# Tuning a helical minibinder against a DUF4351 protein

The starting design was an 88-residue minibinder that laid its first two helices against a DUF4351 domain-containing protein from Sorangium cellulosum.

Target sequence: MTALGRQGRQAGEREGRQEGQRSTLLKQLRLRFGELPEPVVARVRAADAAQIEGWTERVLTSPTLDDCLTER

Starting binder sequence: SRTAEDILNFIHSYYRRLVAKAEREARRGNRGMERILLRELDEAVDELKELVENFADRLSREEYRELLRELRRLRREGREALREIFGN

The predicted pose of the binder on its target:
Amino acid sequence: MTALGRQGRQAGEREGRQEGQRSTLLKQLRLRFGELPEPVVARVRAADAAQIEGWTERVLTSPTLDDCLTER
Amino acid sequence: SRTAEDILNFIHSYYRRLVAKAEREARRGNRGMERILLRELDEAVDELKELVENFADRLSREEYRELLRELRRLRREGREALREIFGN
Repeated sequence: MTALGRQGRQAGEREGRQEGQRSTLLKQLRLRFGELPEPVVARVRAADAAQIEGWTERVLTSPTLDDCLTER
Repeated sequence: SRTAEDILNFIHSYYRRLVAKAEREARRGNRGMERILLRELDEAVDELKELVENFADRLSREEYRELLRELRRLRREGREALREIFGN
């Protein structure tokens, strides 16, 4: 196993984990807030891991969708 | 039903995240986090209960009772896990 092969596999596993996290967040947002505006869906799909983790932590306690997606 | 399964998965997802966060903070020596996470758990259980109520018309009576039972379990087991992880 070369270093490039190891790096490629680790990157693929990280991307797969991130995509699963995005899908889960979208489902949770839809449960709490109903239909999501398309810009919000696109924003979640484009978000990095830190943004997804932060939003997921706030999904239950934020009073509105906008508050959940605001990083404060 | 699909609604009940989605809510149950939400509950289990939250539990896993809570435990993972508690373990990280305990490894960092942040013992003050136990009290904060216990409060966050109580708030999350309350929000999940409101979610169940908002979807009550899509749930059978049995599914509704099961989800409420799962929320009581989340609160009890979450409190126990937090205390165990932080060594109290």

From helix 1, the binder's Phe10 rested on the target's Gln28, Val59 and Leu60, with Asp6, Ser13, Tyr14 and Arg17 also making contact. Helix 2 brought Glu47, Leu48, Leu51 and Phe55 against the target's Leu31, Arg32 and Leu60.

All structures and binding outcomes here were computed, and none was measured. Each trial mutated the best design so far, the incumbent, and was compared with it.

## The helix 2 surface and the helix 1 face

In the first trial, Asp46Arg was predicted to be harmless but brought no gain. Neither side chain at this helix 2 position kept steady contact with the target, which probably explains why reversing the charge mattered so little.

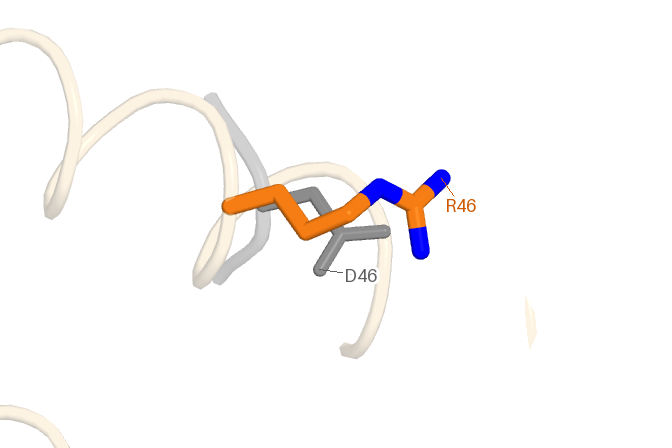
Asp46Arg, with the old side chain gray and the new one orange; target residues, blue in these close-ups, are too distant to appear. The close-ups each come from a single predicted structure, whose polar contacts are dashed; the description keeps to bonds found in a majority of the models.

With Phe10Tyr and Arg17Asp together, predicted affinity decreased. The complex could not be placed reliably, so the new contacts were unknown. One mutation added a hydroxyl beside the target's Val59 and Leu60, and the other shortened a side chain lying on its Thr56 and reversed the charge. Either could have been responsible.

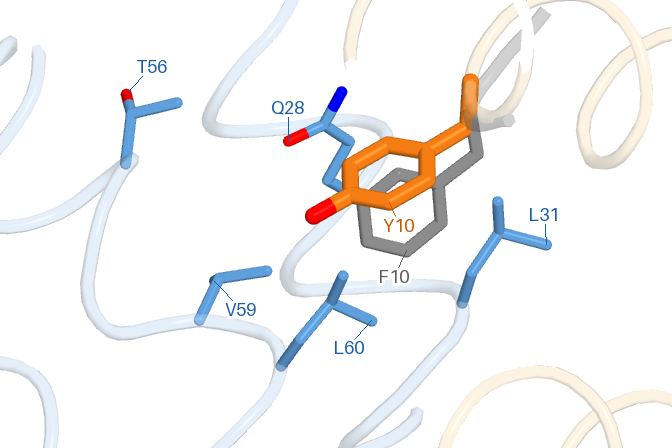
Phe10Tyr overlaid on the incumbent's pose, near target Gln28, Leu31, Thr56, Val59 and Leu60.

Phe10His alone was predicted to be harmful, and its placement was also uncertain. Histidine's smaller, more polar ring presumably made a poor cover for the target's nonpolar Val59 and Leu60.

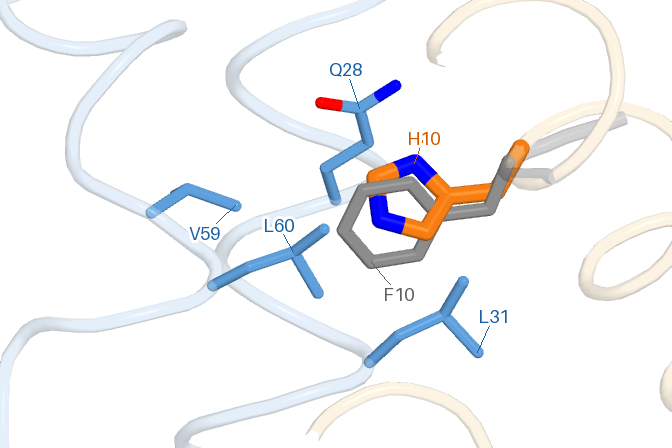
Phe10His overlaid on the incumbent's pose, beside target Gln28, Leu31, Val59 and Leu60.

## Helix 2 against Leu31, Arg32 and Leu60

The Leu48Phe variant was predicted to bind worse and yielded no dependable complex. The binder's leucine had nestled against the target's Leu60, where a broad, rigid ring may have been awkward to fit.

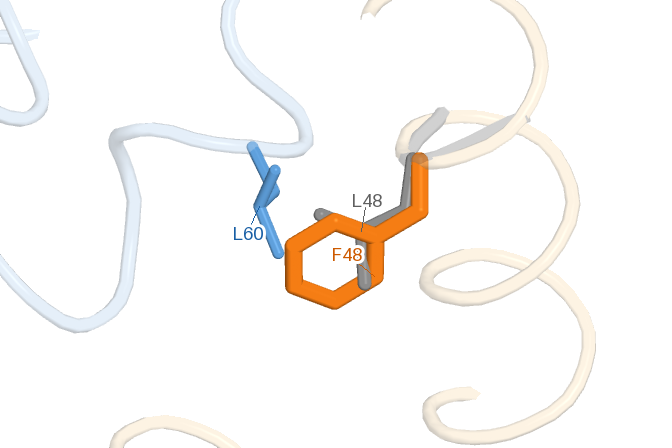
Leu48Phe overlaid on the incumbent's pose, next to target Leu60.

Pairing Ala44Leu with Glu47Val decreased predicted affinity and left the binding geometry unresolved. The binder's Ala44 had only grazed the target's Leu60, while Glu47 had touched it and formed a salt bridge with Arg32. Added bulk or the loss of a polar partner for that arginine could each explain the result.

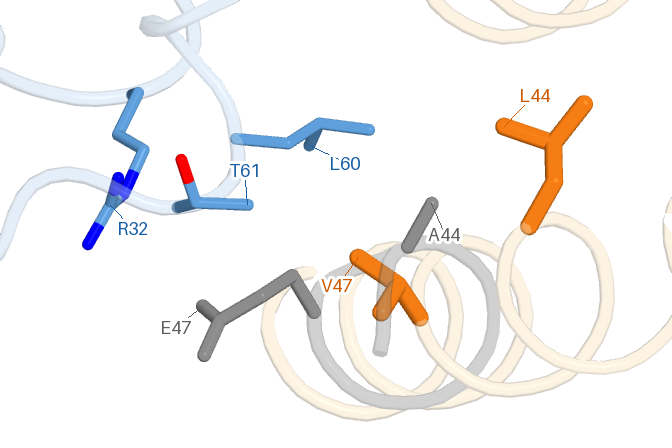
Glu47Val and Ala44Leu, with target Arg32, Leu60 and Thr61.

Phe55Met was predicted to be harmful. Phenylalanine had leaned on the target's Leu31, but without a trustworthy model of the variant, the reason methionine fell short remained unclear.

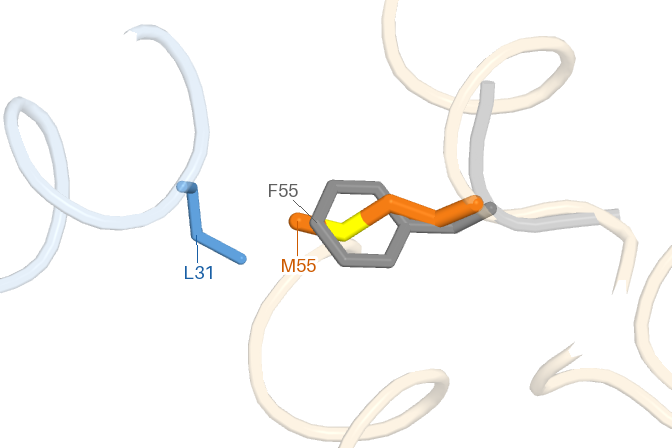
Phe55Met overlaid on the incumbent's pose, beside target Leu31.

Predicted affinity also decreased with Leu51Lys, and no clear arrangement emerged. The leucine had sat against the target's Leu31 and Arg32, so lysine would likely have brought a positive charge up to both a greasy side chain and another positive charge.

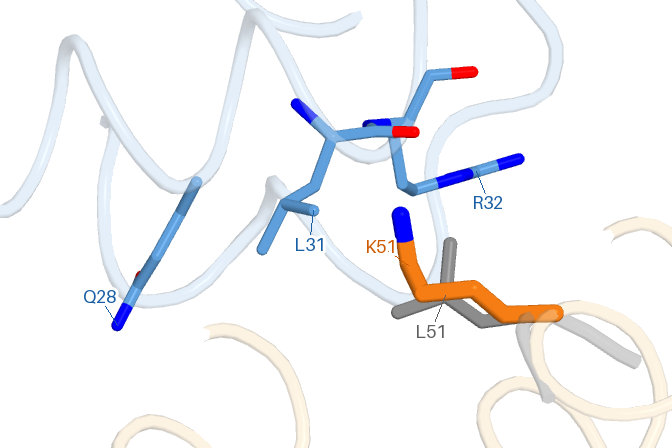
Leu51Lys overlaid on the incumbent's pose, near target Gln28, Leu31 and Arg32.

The combination of Arg17Ala and Leu48Ile was predicted to bind worse, with an uncertain docking position. It trimmed the side chain touching the target's Thr56 and reshaped one touching Leu60, and the effects could not be separated. The starting design remained the incumbent.

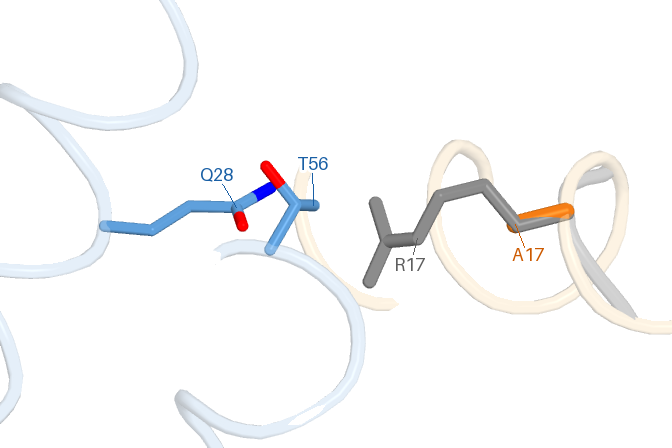
Arg17Ala overlaid on the incumbent's pose, near target Gln28 and Thr56.

Leu51Ile increased predicted affinity by a large margin and became the incumbent. Isoleucine met the same target residues as leucine, Leu31 and Arg32. Nearby, however, the binder's Ala44 now settled against Leu60, and its Glu47 added side-chain packing with Arg32. Moving the branch closer to the backbone may have let helix 2 seat more snugly while keeping the site nonpolar.

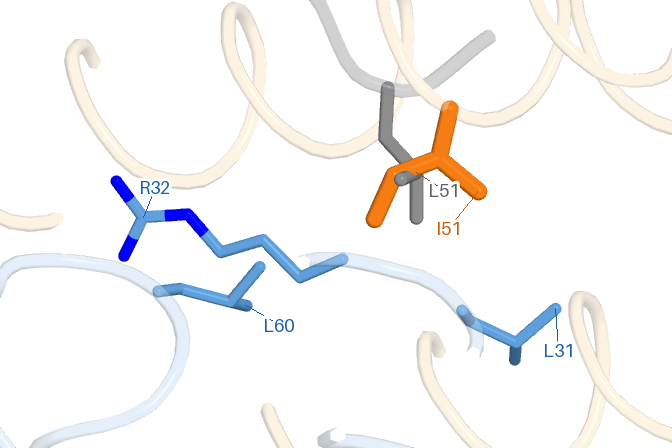
Leu51Ile, with target Leu31, Arg32 and Leu60.

## Polar contacts at Lys27 and Arg32

Asp6Glu was predicted to be very harmful. In the incumbent, this helix 1 aspartate formed a salt bridge with the target's Lys27, whereas the variant could not be positioned with confidence. Since the charge was unchanged, side-chain length or flexibility probably mattered.

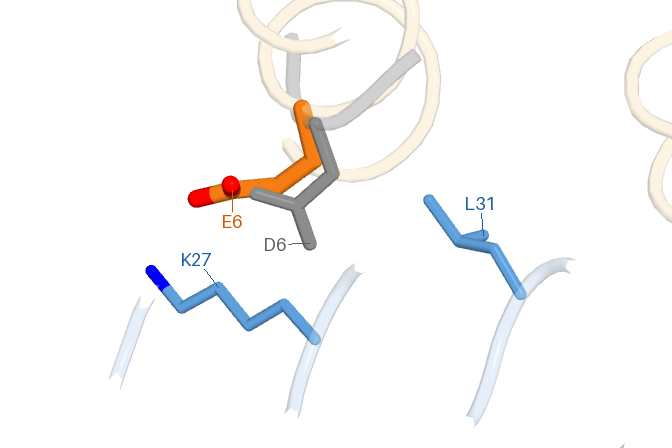
Asp6Glu overlaid on the incumbent's pose, near target Lys27 and Leu31.

With Glu47Asn, the design was predicted to bind better, and the mutation was carried forward. Asparagine gave up the salt bridge to the target's Arg32 but still lay against that residue, and it formed a hydrogen bond to the backbone of Leu60. An amide can donate a hydrogen bond where a charged carboxylate cannot, which may have made the exchange worthwhile.

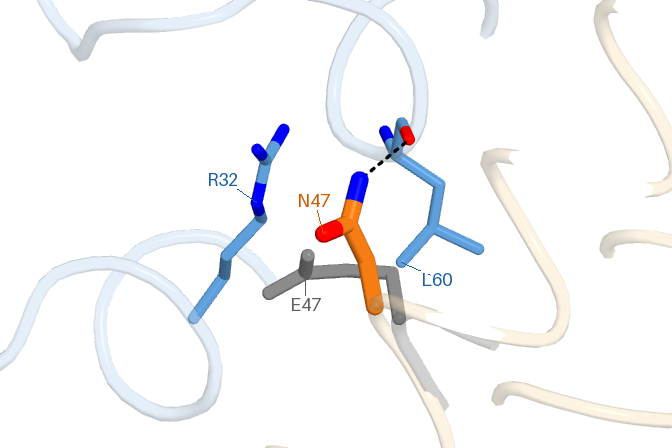
Glu47Asn, with target Arg32 and Leu60.

## Around Leu60 and Gln28

Leu48Phe, tried on this new incumbent, decreased predicted affinity. The ring did contact the target's Leu60, as did the binder's Asn47, but the binder's Ser13 lost its hydrogen bond to Gln28. The extra bulk may have nudged the interface out of its preferred fit.

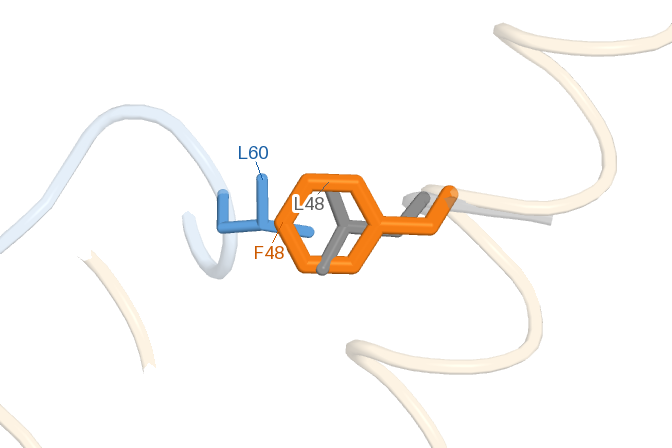
Leu48Phe, against target Leu60.

Arg17Ser left predicted affinity essentially unchanged and was not kept. Contact with the target's Thr56 gave way to a faint brush with Glu57, suggesting that the arginine contributed little in this design.

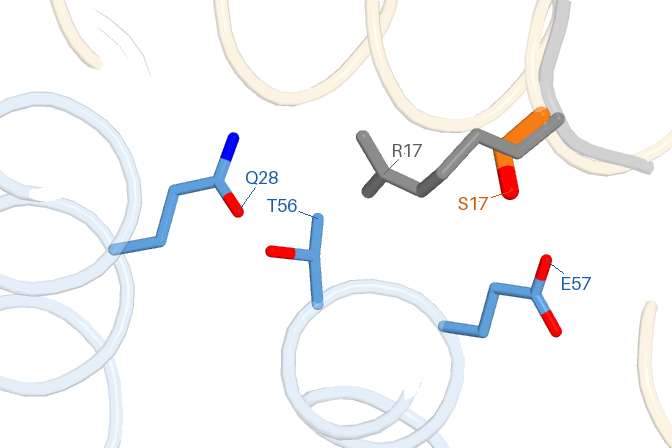
Arg17Ser, with target Gln28, Thr56 and Glu57.

The Tyr14Trp variant was predicted to bind much worse, with no convincing bound arrangement. The helix 1 tyrosine had pressed on the target's Leu60, and tryptophan's fused rings may have been too wide for that space.

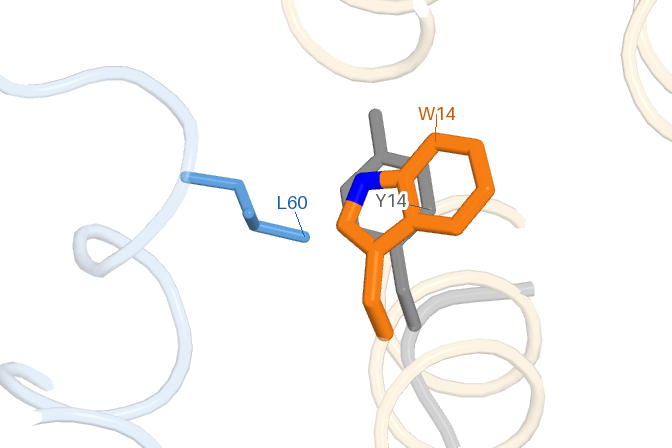
Tyr14Trp overlaid on the incumbent's pose, beside target Leu60.

Together, Ser13Tyr and Asn47Asp caused a large decrease in predicted affinity. The binder adopted a different pose, in which Tyr13 lay on the target's Arg32 and Asp47 formed a salt bridge with Lys27. The former hydrogen bonds from these positions to Gln28 and the Leu60 backbone were gone. Neither mutation could be blamed individually, but the new salt bridge evidently did not compensate.

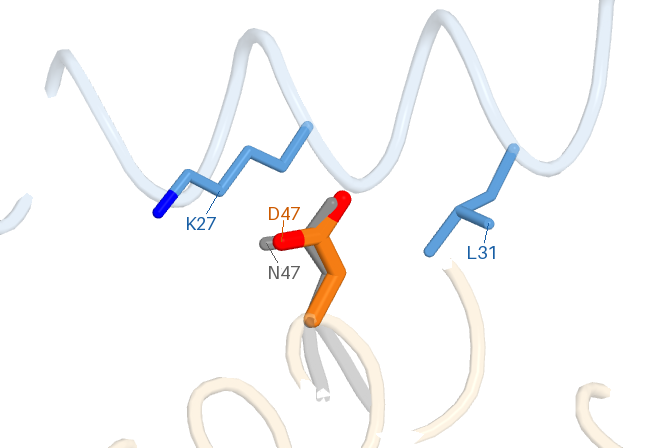
Asn47Asp, with the old binder overlaid on the new pose, near target Lys27 and Leu31.

Phe10Trp combined with Phe55Asn was predicted to be harmless, and the incumbent stayed. Tryptophan kept the contacts with the target's Gln28, Val59 and Leu60 and also reached Leu31. Asparagine replaced packing against Leu31 with a hydrogen bond to its backbone, while the binder's Ser13 lost its bond to Gln28. Gains and losses may have cancelled.

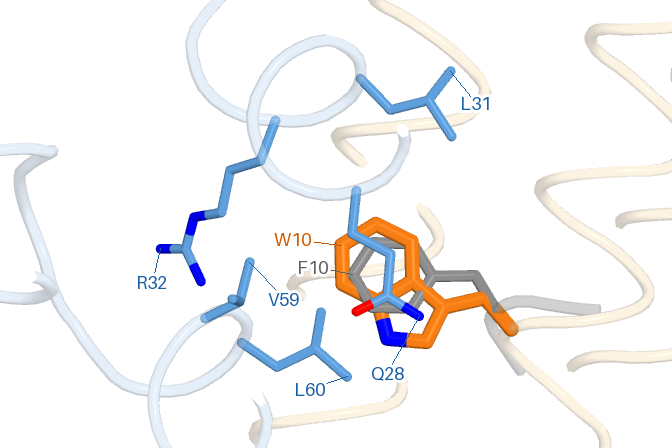
Phe10Trp, among target Gln28, Leu31, Arg32, Val59 and Leu60.

Predicted affinity fell steeply with Phe10Ile. Isoleucine still touched the target's Gln28 and Leu60 but no longer reached Val59. The binder's Ile7 also came away from Leu31, and its Ser13 stopped bonding to Gln28. The site seemed to need the breadth of a large ring as well as nonpolar character.

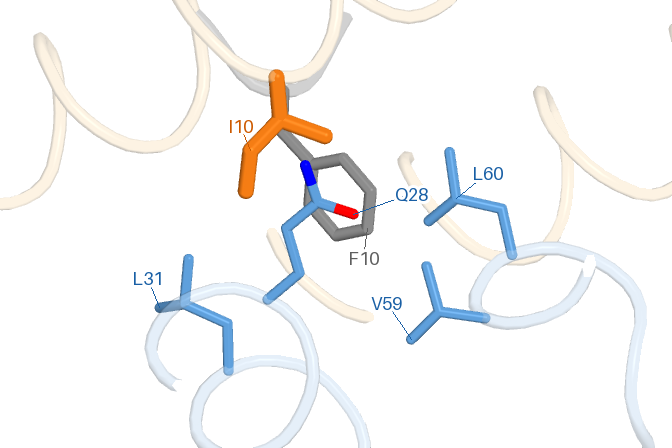
Phe10Ile, with target Gln28, Leu31, Val59 and Leu60.

## The loop at Thr61

Glu40Asp and Glu43Arg, both in helix 2, were together predicted to be helpful and were kept. Asp40 preserved the contact with the target's Thr61. Where Glu43 had merely skimmed Leu60 and Thr61, Arg43 lay along Thr61 and hydrogen-bonded to its backbone. Elsewhere, the binder's Arg17 gained a salt bridge with the target's Glu53, and its Ser13 lost the bond to Gln28. Arginine's long reach and hydrogen-bond donors plausibly suited the loop, although neither mutation was tested alone.

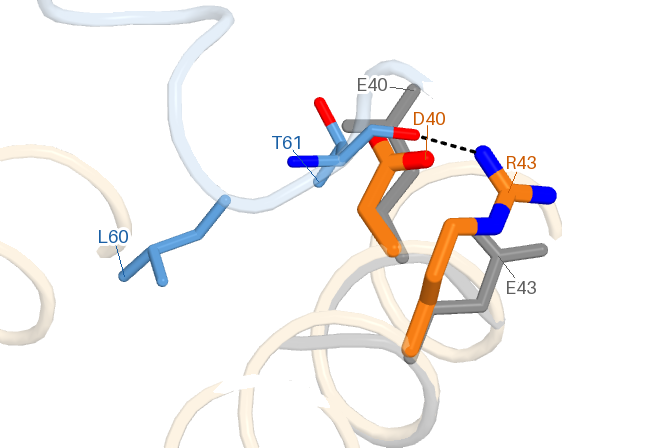
Glu43Arg and Glu40Asp, with target Leu60 and Thr61.

## What the target wants from a binder

The best design carried Glu40Asp, Glu43Arg, Glu47Asn and Leu51Ile. It was predicted to bind far better than the start, with a confidently modelled interface.

Final binder sequence: SRTAEDILNFIHSYYRRLVAKAEREARRGNRGMERILLRDLDRAVDNLKEIVENFADRLSREEYRELLRELRRLRREGREALREIFGN

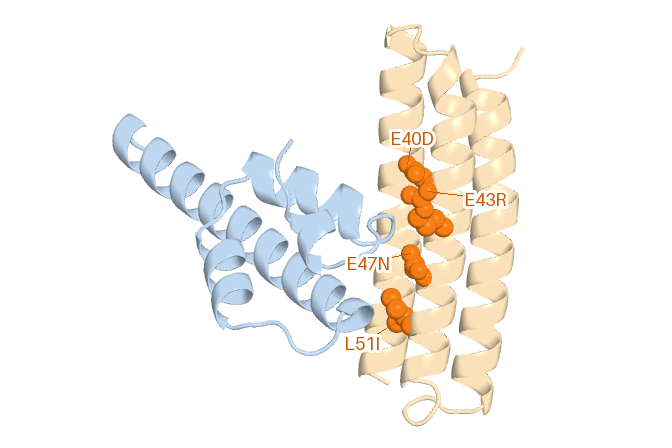
The final complex, with the target pale blue, the binder pale orange and side chains that differ from the start shown as orange spheres.

The predictions favored closely fitted nonpolar cover for the target's Leu31, Val59 and Leu60. On the binder, that meant a large, nonpolar aromatic at position 10, tyrosine at 14, leucine at 48 and isoleucine at 51, supported by Ile7, Ala44 and Phe55. Trp10 and Asn55 were tolerated as a pair.

Around that core, they favored the short Asp6 opposite the target's Lys27, and hydrogen bonds from Asn47 and Arg43 to the backbone of its Leu60 and Thr61, with Arg43 accompanied by Asp40. The binder's Arg17 and Arg24 formed salt bridges with the target's Glu53 and Glu57 in the final model, though their value was not isolated. Position 46 appeared permissive, and the Ser13 hydrogen bond seemed dispensable.

The predictions argued against histidine or isoleucine at binder position 10, larger side chains at 14 or 48, lysine at 51, methionine at 55 and a longer acid at 6.